# Tuning a nanobody against a Nudix hydrolase domain

The starting design is a 124-residue nanobody (VHH), modelled against a Nudix hydrolase domain-containing protein from Pseudomonadota. All structures and binding effects here come from computation, not experiment. Residues are numbered sequentially along each chain, not by an antibody scheme.

Target: MVVVTSFVAWGQKLLWVQRAIEPKRGRWAIPGGFLESGEALAAGAARELREEAGVLVDPDAMSLYMTGTITFIDQVFLGFRATVDSGAVNPGPESLAAAFYDRHECPWEDVAYPEVNDAIRQAYDDLETGRFDVWETQMTPDRYLREMVVKES

Starting nanobody: QVKLEESGGGLVQAGGSLRLSCAASERLLDTALAAWFRQAPGAEREFVAVINFRNDRTYYADSVKGRFTISRDNAKVTVYLQMNNLKREDTAVYFCAVDEGEMYFGFESSYDYWGQGTQVTVSS

Computed backbone of the complex, before any changes:
């Protein structure tokens, strides 16, 4: 299974969505979901953004930011980054809310998947520096391993 | 809402075996992730083993690899932990946990349903 997710920036803020459905109803996450059959990766990421938050991003304007594997459940995830000119949101039926949060506004106490918090913090750091390297991650049940794959030196 | 109840704990001599059971109040989803965690006195809860119901793929903590086996029944209402060659370091309360989430990662924070635990004590 392939999961696509998006770190969408409006200035120094990232887009979050609040889950309307179980499990983890009421918890916050970075937008994403499963890739559909016959769907390109960036197109899937853009579709999830539209469906969950009403945010429109051209798939061609999205950049690969992170990849990862969760081998014990046969999942691959691909994280994209994008920038928008507006903070406008329109949460969809599976979202209670959608919001752009700066790094000091984040709902860290109500995150659906806290194991990816380090990736989210990295995205805020990269927004601040303006430098975006591609990351590779590996997740096992007892730890989260993250390593930069592409580094400019 | 799924309720989980562990059983099968007890006192066992080092080198012995125990089999833990985790009974779910209803059939678990075909995509469920079921795990065992343990907590020794004064320690943090730690991961032991996980099974993915979709394909029966398993993963084990290094400290239990080759000694413990996680499994489930065909009806998807019971998860088991077979513990062989037990050591004093295996003494802990053992917790069953289930995640039926759309996106899951298998960490302790991902599991929404937990049992109350069963004590395993390994004597020398």
């Amino acid at each position: 299974m392939v999961v696509v997710t998006s770190f969408v920036a409006w200035g120094q803020k990232l887009l979050w969505v609040q889950r309307a459905i179980e499990p983890k109803r009421g918890r916050w996450a970075i937008p994403g979901g499963f890739l559909e059959s016959g769907e390109a990766l960036a197109a899937g990421a853009a579709r999830e953004l539209r469906e969950e938050a009403g945010v429109l991003v051209d798939p061609d304007a999205m950049s690969l930011y992170m990849t990862g594997t969760i081998t014990f459940i046969d999942q691959v995830f691909l994280g994209f980054r994008a920038t928008v000119d507006s903070g406008a949101v329109n949460p969809g039926p599976e979202s209670l809310a959608a919001a752009f949060y700066d790094r000091h506004e984040c709902p860290w106490e109500d995150v659906a998947y806290p194991e990816v918090n380090d990736a989210i913090r990295q995205a805020y750091d990269d927004l601040e520096t303006g430098r975006f390297d591609v990351w590779e991650t590996q997740m096992t049940p007892d730890r989260y391993l993250r390593e930069m794959v592409v580094k400019e030196s | 809402q799924v309720k989980l109840e562990e059983s099968g704990g007890g006192l066992v001599q080092a080198g012995g075996s125990l089999r833990l059971s985790c009974a779910a109040s209803e059939r678990l989803l075909d995509t469920a992730l079921a795990a065992w965690f343990r907590q020794a006195p004064g320690a943090e809860r730690e991961f032991v083993a996980v099974i993915n119901f979709r394909n029966d793929r398993t993963y084990y903590a290094d400290s239990v690899k080759g000694r413990f086996t996680i499994s489930r029944d065909n009806a998807k209402v019971t998860v088991y932990l077979q513990m062989n060659n037990l050591k004093r370091e295996d003494t802990a309360v053992y917790f069953c946990a289930v995640d039926e989430g759309e996106m899951y990662f298998g960490f302790e924070s991902s599991y929404d349903y937990w049992g109350q635990g069963t004590q395993v004590t390994v004597s020398s």

The nanobody's L33, V50 and Y59 gather around target F72, while its N55 and R57 bond to target D74. Framework F47 rests on target P141 and D142. In CDR3, E102 forms a salt bridge with target R19, and M103, Y104, F105 and F107 cover a surface that includes target V3, I73, Y113 and E115.

Each variant changes the nanobody and is compared with the parent sequence, the best design so far.

## CDR3 and the surface around target E115

The first variant combines G to L at position 101 with F to Y at position 107, both in CDR3. It ranks about the same, and the parent sequence stays. G101 only grazes target P23, while F107 lies against target E115, P141, R143 and Y144. The variant cannot be placed reliably, so its contacts are unknown.

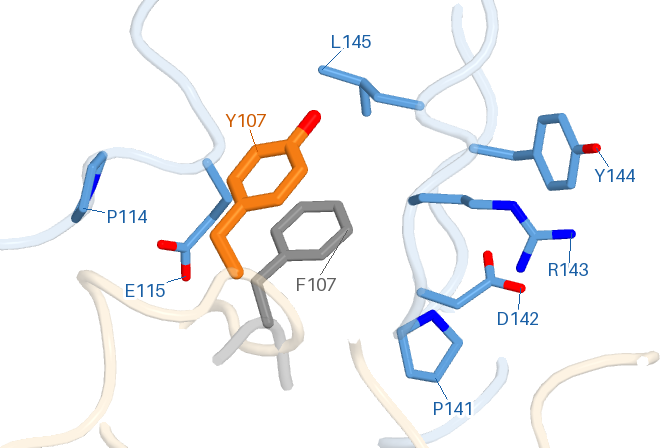
F to Y at position 107 near target E115, P141 and Y144, with the old side chain gray, the new one orange and target residues blue. Throughout, dashed lines are the polar contacts of just the one model drawn; some don't hold up in repeat predictions, and the text doesn't count them.

With F to L at position 107 alone, predicted affinity rises, and this becomes the parent sequence. Leucine keeps only the contact with target E115. In CDR2, N55 loses its bond to target D74, but N52 now packs on target F72, R57 bonds to that residue's backbone, and Y59 bonds to target D142. The benefit may lie in how the rest of the nanobody settles.

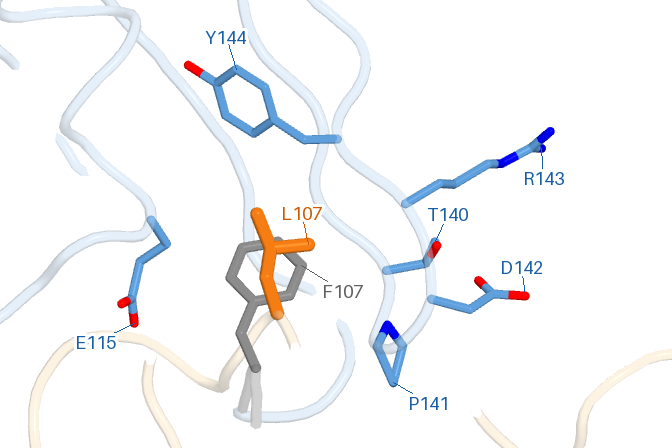
F to L at position 107, with target E115, P141, R143 and Y144.

Next door, G to N at position 106 ranks far lower and is dropped. The glycine sits close to target E115 and P141, and the asparagine variant has no dependable binding pose. Glycine may allow a backbone turn or close approach that a side chain would prevent.

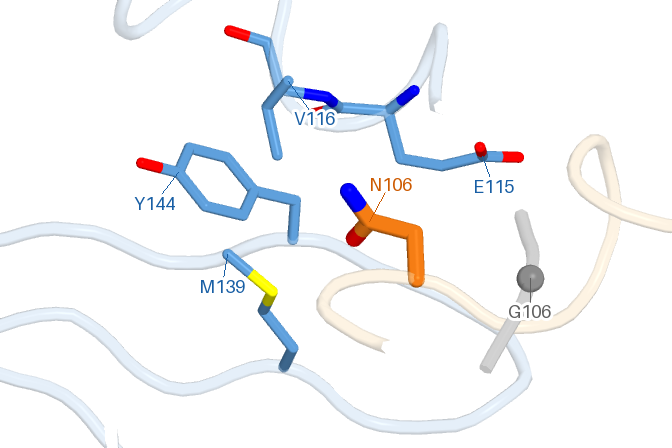
G to N at position 106, with target E115, V116, M139 and Y144.

Y to T at position 104 leaves predicted affinity about level and is not kept. In the parent sequence, the tyrosine contacts target I70, F77, Y113, E115 and V116, whereas threonine only brushes I70, I73 and Q75. The neighboring F105 moves onto target Y113 and V116, giving up other contacts, and may cover for the missing ring.

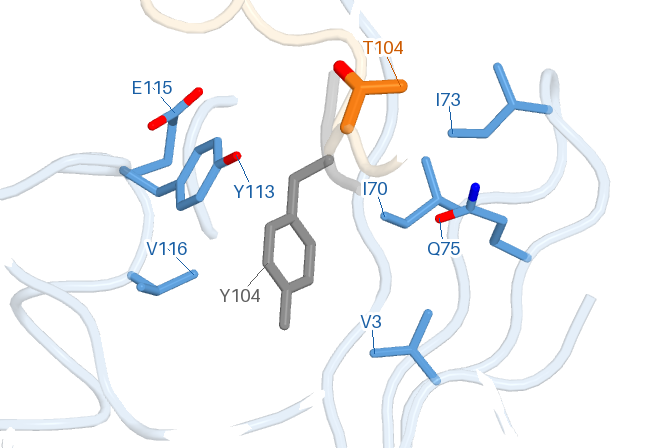
Y to T at position 104, with target I70, Y113, E115 and V116.

## CDR2 and CDR3, from target D74 to P141

In CDR2, R to V at position 57 makes predicted affinity fall, and the arginine stays. It forms a salt bridge with target D74, bonds to the backbone of target T71 and F72, and packs on F72. The variant's placement is uncertain, but a short, nonpolar valine could supply neither the charge nor those hydrogen bonds.

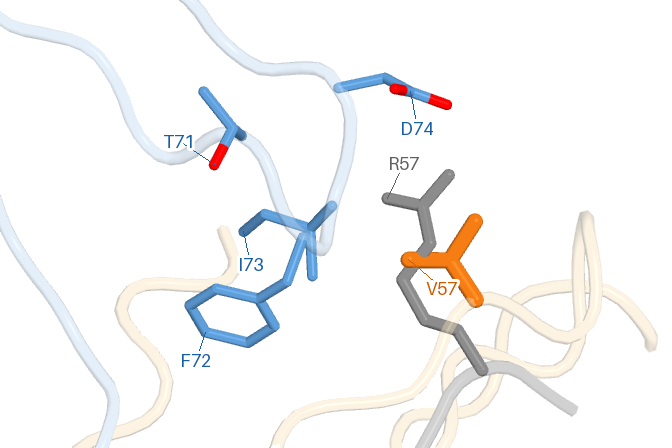
R to V at position 57, with target T71, F72 and D74.

Pairing F to I at position 105 with L to F at position 107 has a roughly neutral predicted effect, so neither carries forward. Isoleucine keeps the old ring's contacts with target I70, F72, I73 and P141, losing T140. The restored F107 again spreads along target P141 to Y144. The broader contact brings no net gain, though the changes could offset each other.

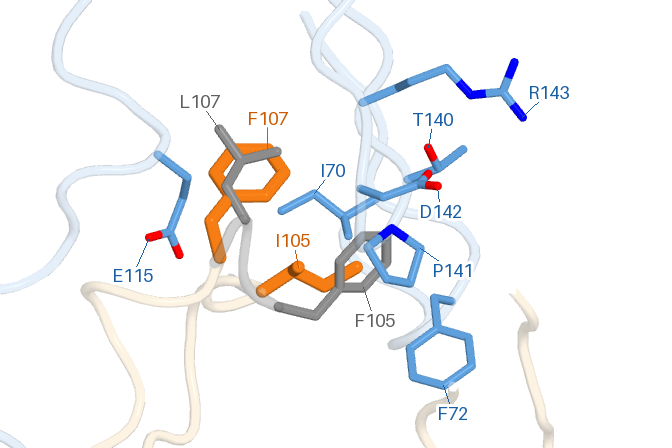
F to I at position 105 and L to F at position 107, with target I70, F72, E115 and P141.

L to R at position 107 ranks worse, and the leucine is retained. Arginine still packs on target E115, adds a backbone hydrogen bond to it, and forms a salt bridge with target D118. These contacts do not explain the decline. The cost of ordering a flexible side chain and stripping its water is one possibility.

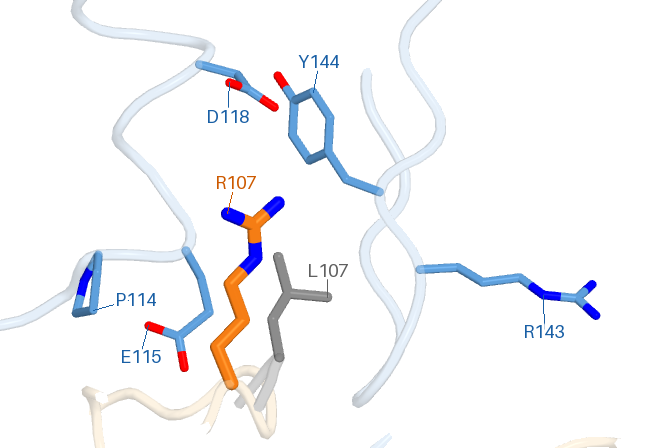
L to R at position 107, with target E115, D118 and R143.

For R to E at position 57 together with Y to A at position 59, the predicted effect is strongly negative. Both are discarded, and no convincing pose emerges. Glutamate would put a negative charge where arginine paired with target D74. Alanine removes a ring that spans target F72 and T140 to D142, along with its hydrogen bond to D142. Either loss could contribute.

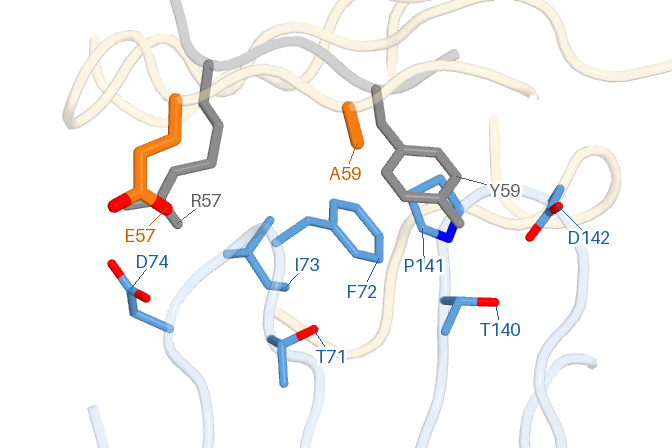
R to E at position 57 and Y to A at position 59, with target F72, D74, P141 and D142.

## CDR1 and the CDR3 stretch near target F34

The variant with D to T at position 99 and E to R at position 102 ranks higher and becomes the parent sequence. Threonine gives up the aspartate's salt bridge with target K24. Arginine keeps the backbone hydrogen bond to target Q75 and adds packing on target M1 and F34, plausibly through its long carbon chain. The pose also shifts, bringing F105 onto target V3 and F77, so neither change can be credited alone.

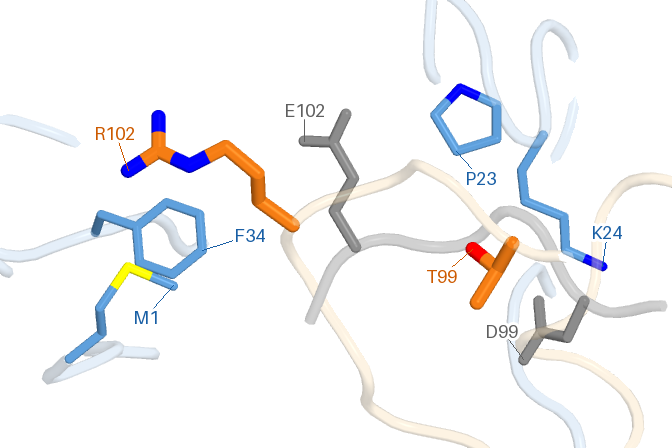
D to T at position 99 and E to R at position 102, with target M1, K24 and F34.

Predicted affinity hardly moves with L to S at position 29, and the parent sequence stands. Neither side chain at this CDR1 position makes lasting contact with the target, which fits the result.

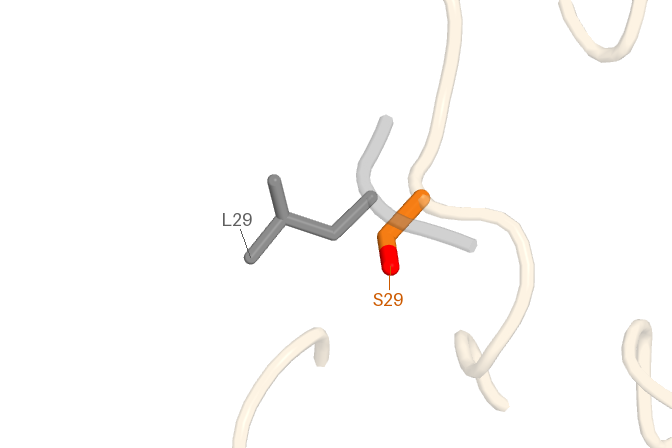
L to S at position 29, with no target residue close enough to draw.

Combining R to Y at position 102 with D to A at position 112 sends predicted affinity sharply down, and the pair is set aside. R102 lies on target M1 and F34, while the nanobody's D112 is at the fringe of target P23 and K24. The variant has no trustworthy pose. A rigid ring may fit poorly in arginine's place, or losing the aspartate may unsettle CDR3.

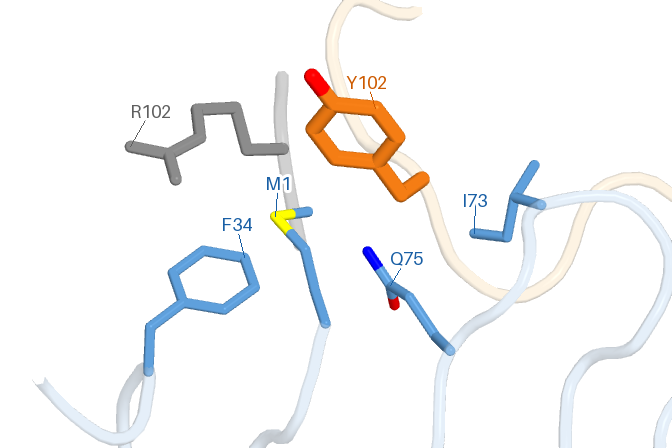
R to Y at position 102, laid onto the parent sequence's pose, with target M1, F34, I73 and Q75.

With E to Q at position 100 and M to P at position 103, the predicted effect is positive, giving a new parent sequence. Position 100 makes no steady target contact either way. Proline gives up methionine's packing on target V3, G33 and F34, but its backbone bonds to target Q75. Y104 takes over at target V3, and R102 trades its backbone bond for side-chain bonds to target Q75 and the I73 backbone. Proline may stiffen the loop usefully, although the lost charge at position 100 could also matter.

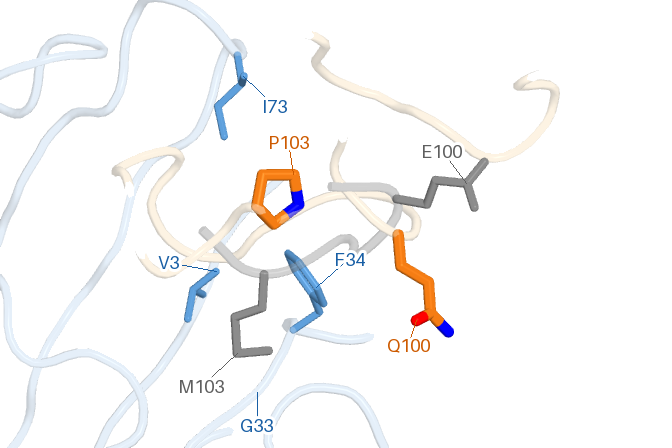
E to Q at position 100 and M to P at position 103, with target V3, G33, F34 and I73.

## The target F72 patch and its CDR3 neighbors

R to H at position 57 plus S to G at position 109 ranks much worse and is not adopted. Histidine loses arginine's hold on target T71, F72 and D74, and the nearby V50 and N52 also leave F72. Glycine keeps a backbone bond to target K24 but loses serine's bonds to target E115. Separate parts of the interface thus appear to loosen together.

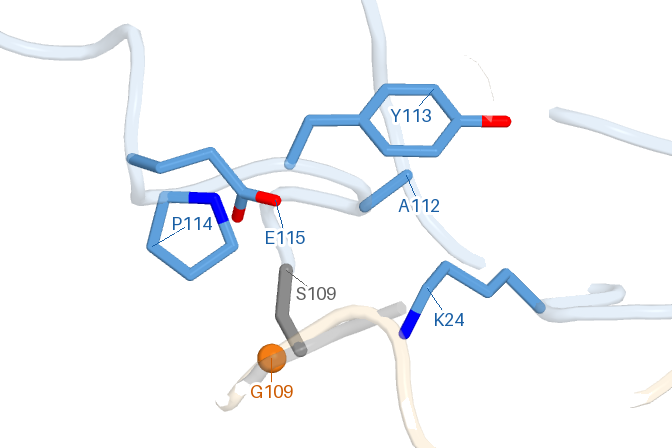
S to G at position 109, with target K24, P114 and E115.

Predicted affinity falls with I to V at position 51 and L to Y at position 107, so the parent sequence stays. Position 51, in CDR2, only skims target F72 in both forms. Tyrosine reaches target M139 and Y144 and bonds to the backbone of target R143 and Y144. However, the nanobody's E108 and S109 lose their backbone bonds to target E115, suggesting that the ring's contacts come at its neighbors' expense.

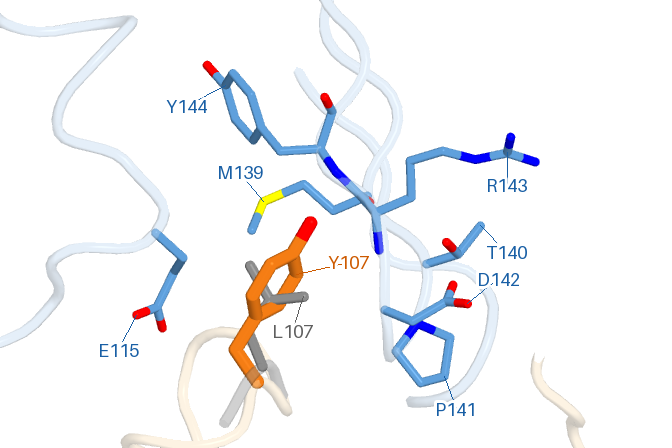
L to Y at position 107, with target E115, M139, R143 and Y144.

Y to H at position 59 with P to Y at position 103 ranks about equally and is not carried forward. Histidine covers less surface but preserves packing on target F72 and P141 and the hydrogen bond to D142. Y103 keeps the backbone bond to target Q75 and adds packing on I73. R102, meanwhile, loses its contacts with target M1, I73 and Q75, so gains and losses may cancel.

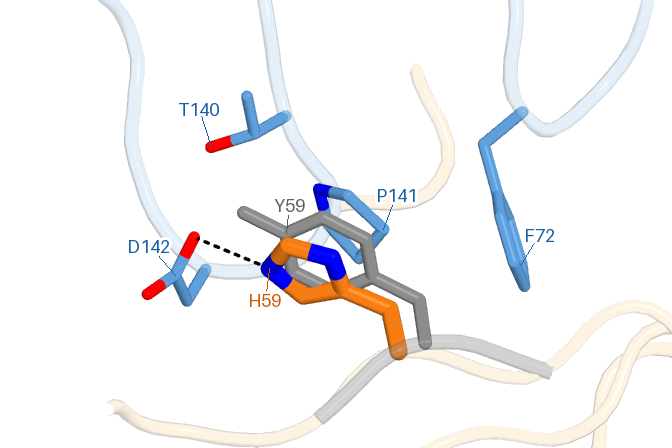
Y to H at position 59, with target F72, T140, P141 and D142.

V to F at position 50 with R to Y at position 102 ranks far lower, and neither is kept. Phenylalanine contacts target F72 and I73 rather than F72 and P141, while the nanobody's L33, N52 and R57 all lose their packing on F72, which suggests crowding. Tyrosine still lies on target M1 and F34 but lacks arginine's hydrogen bonds to I73 and Q75. Their separate costs are unknown.

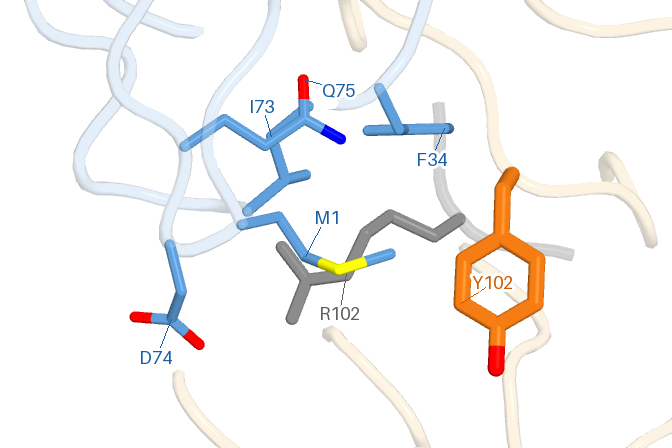
R to Y at position 102, with target M1, F34, I73 and Q75.

## What the target wants

The best design overall carries D to T at position 99, E to Q at 100, E to R at 102, M to P at 103 and F to L at 107. It ranks far better than the start, and its predicted interface is moderately confident.

Final nanobody: QVKLEESGGGLVQAGGSLRLSCAASERLLDTALAAWFRQAPGAEREFVAVINFRNDRTYYADSVKGRFTISRDNAKVTVYLQMNNLKREDTAVYFCAVTQGRPYFGLESSYDYWGQGTQVTVSS

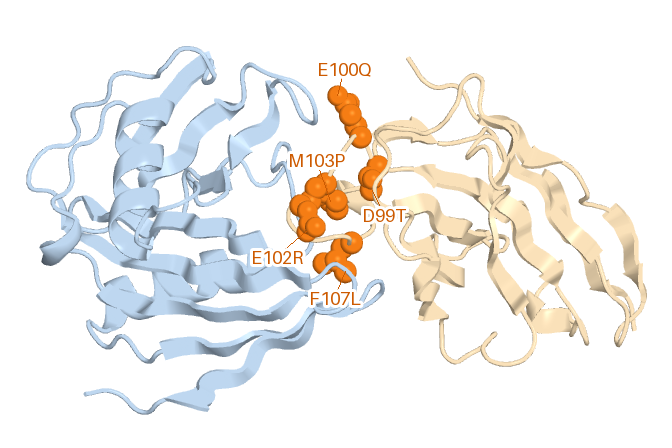
The final complex, with the target pale blue, the nanobody pale orange and the changed side chains as orange spheres.

The predictions favor enclosing target F72 with the nanobody's L33, a compact V50, N52 and R57. Position 57 appears to need arginine's reach and positive charge at target D74, since every variant replacing it ranks lower. Position 59 suits a ring that can pack on target P141 and hydrogen bond to D142.

In CDR3, they favor arginine at 102, lying on target M1 and F34 and bonding to Q75, followed by a backbone that also bonds to Q75. Y104 and F105 cover the hydrophobic surface around target V3, Y113 and V116, though each tolerated a smaller replacement in an earlier parent sequence. Glycine at 106 and a moderately sized leucine at 107 are preferred, with E108 and S109 hydrogen bonding to target E115.

The clearest changes to avoid are valine at 57, asparagine at 106 and arginine at 107. Rings at 50 and 102 also look unfavorable, though they were tried only in paired changes. At position 107 especially, more contacts do not mean higher predicted affinity.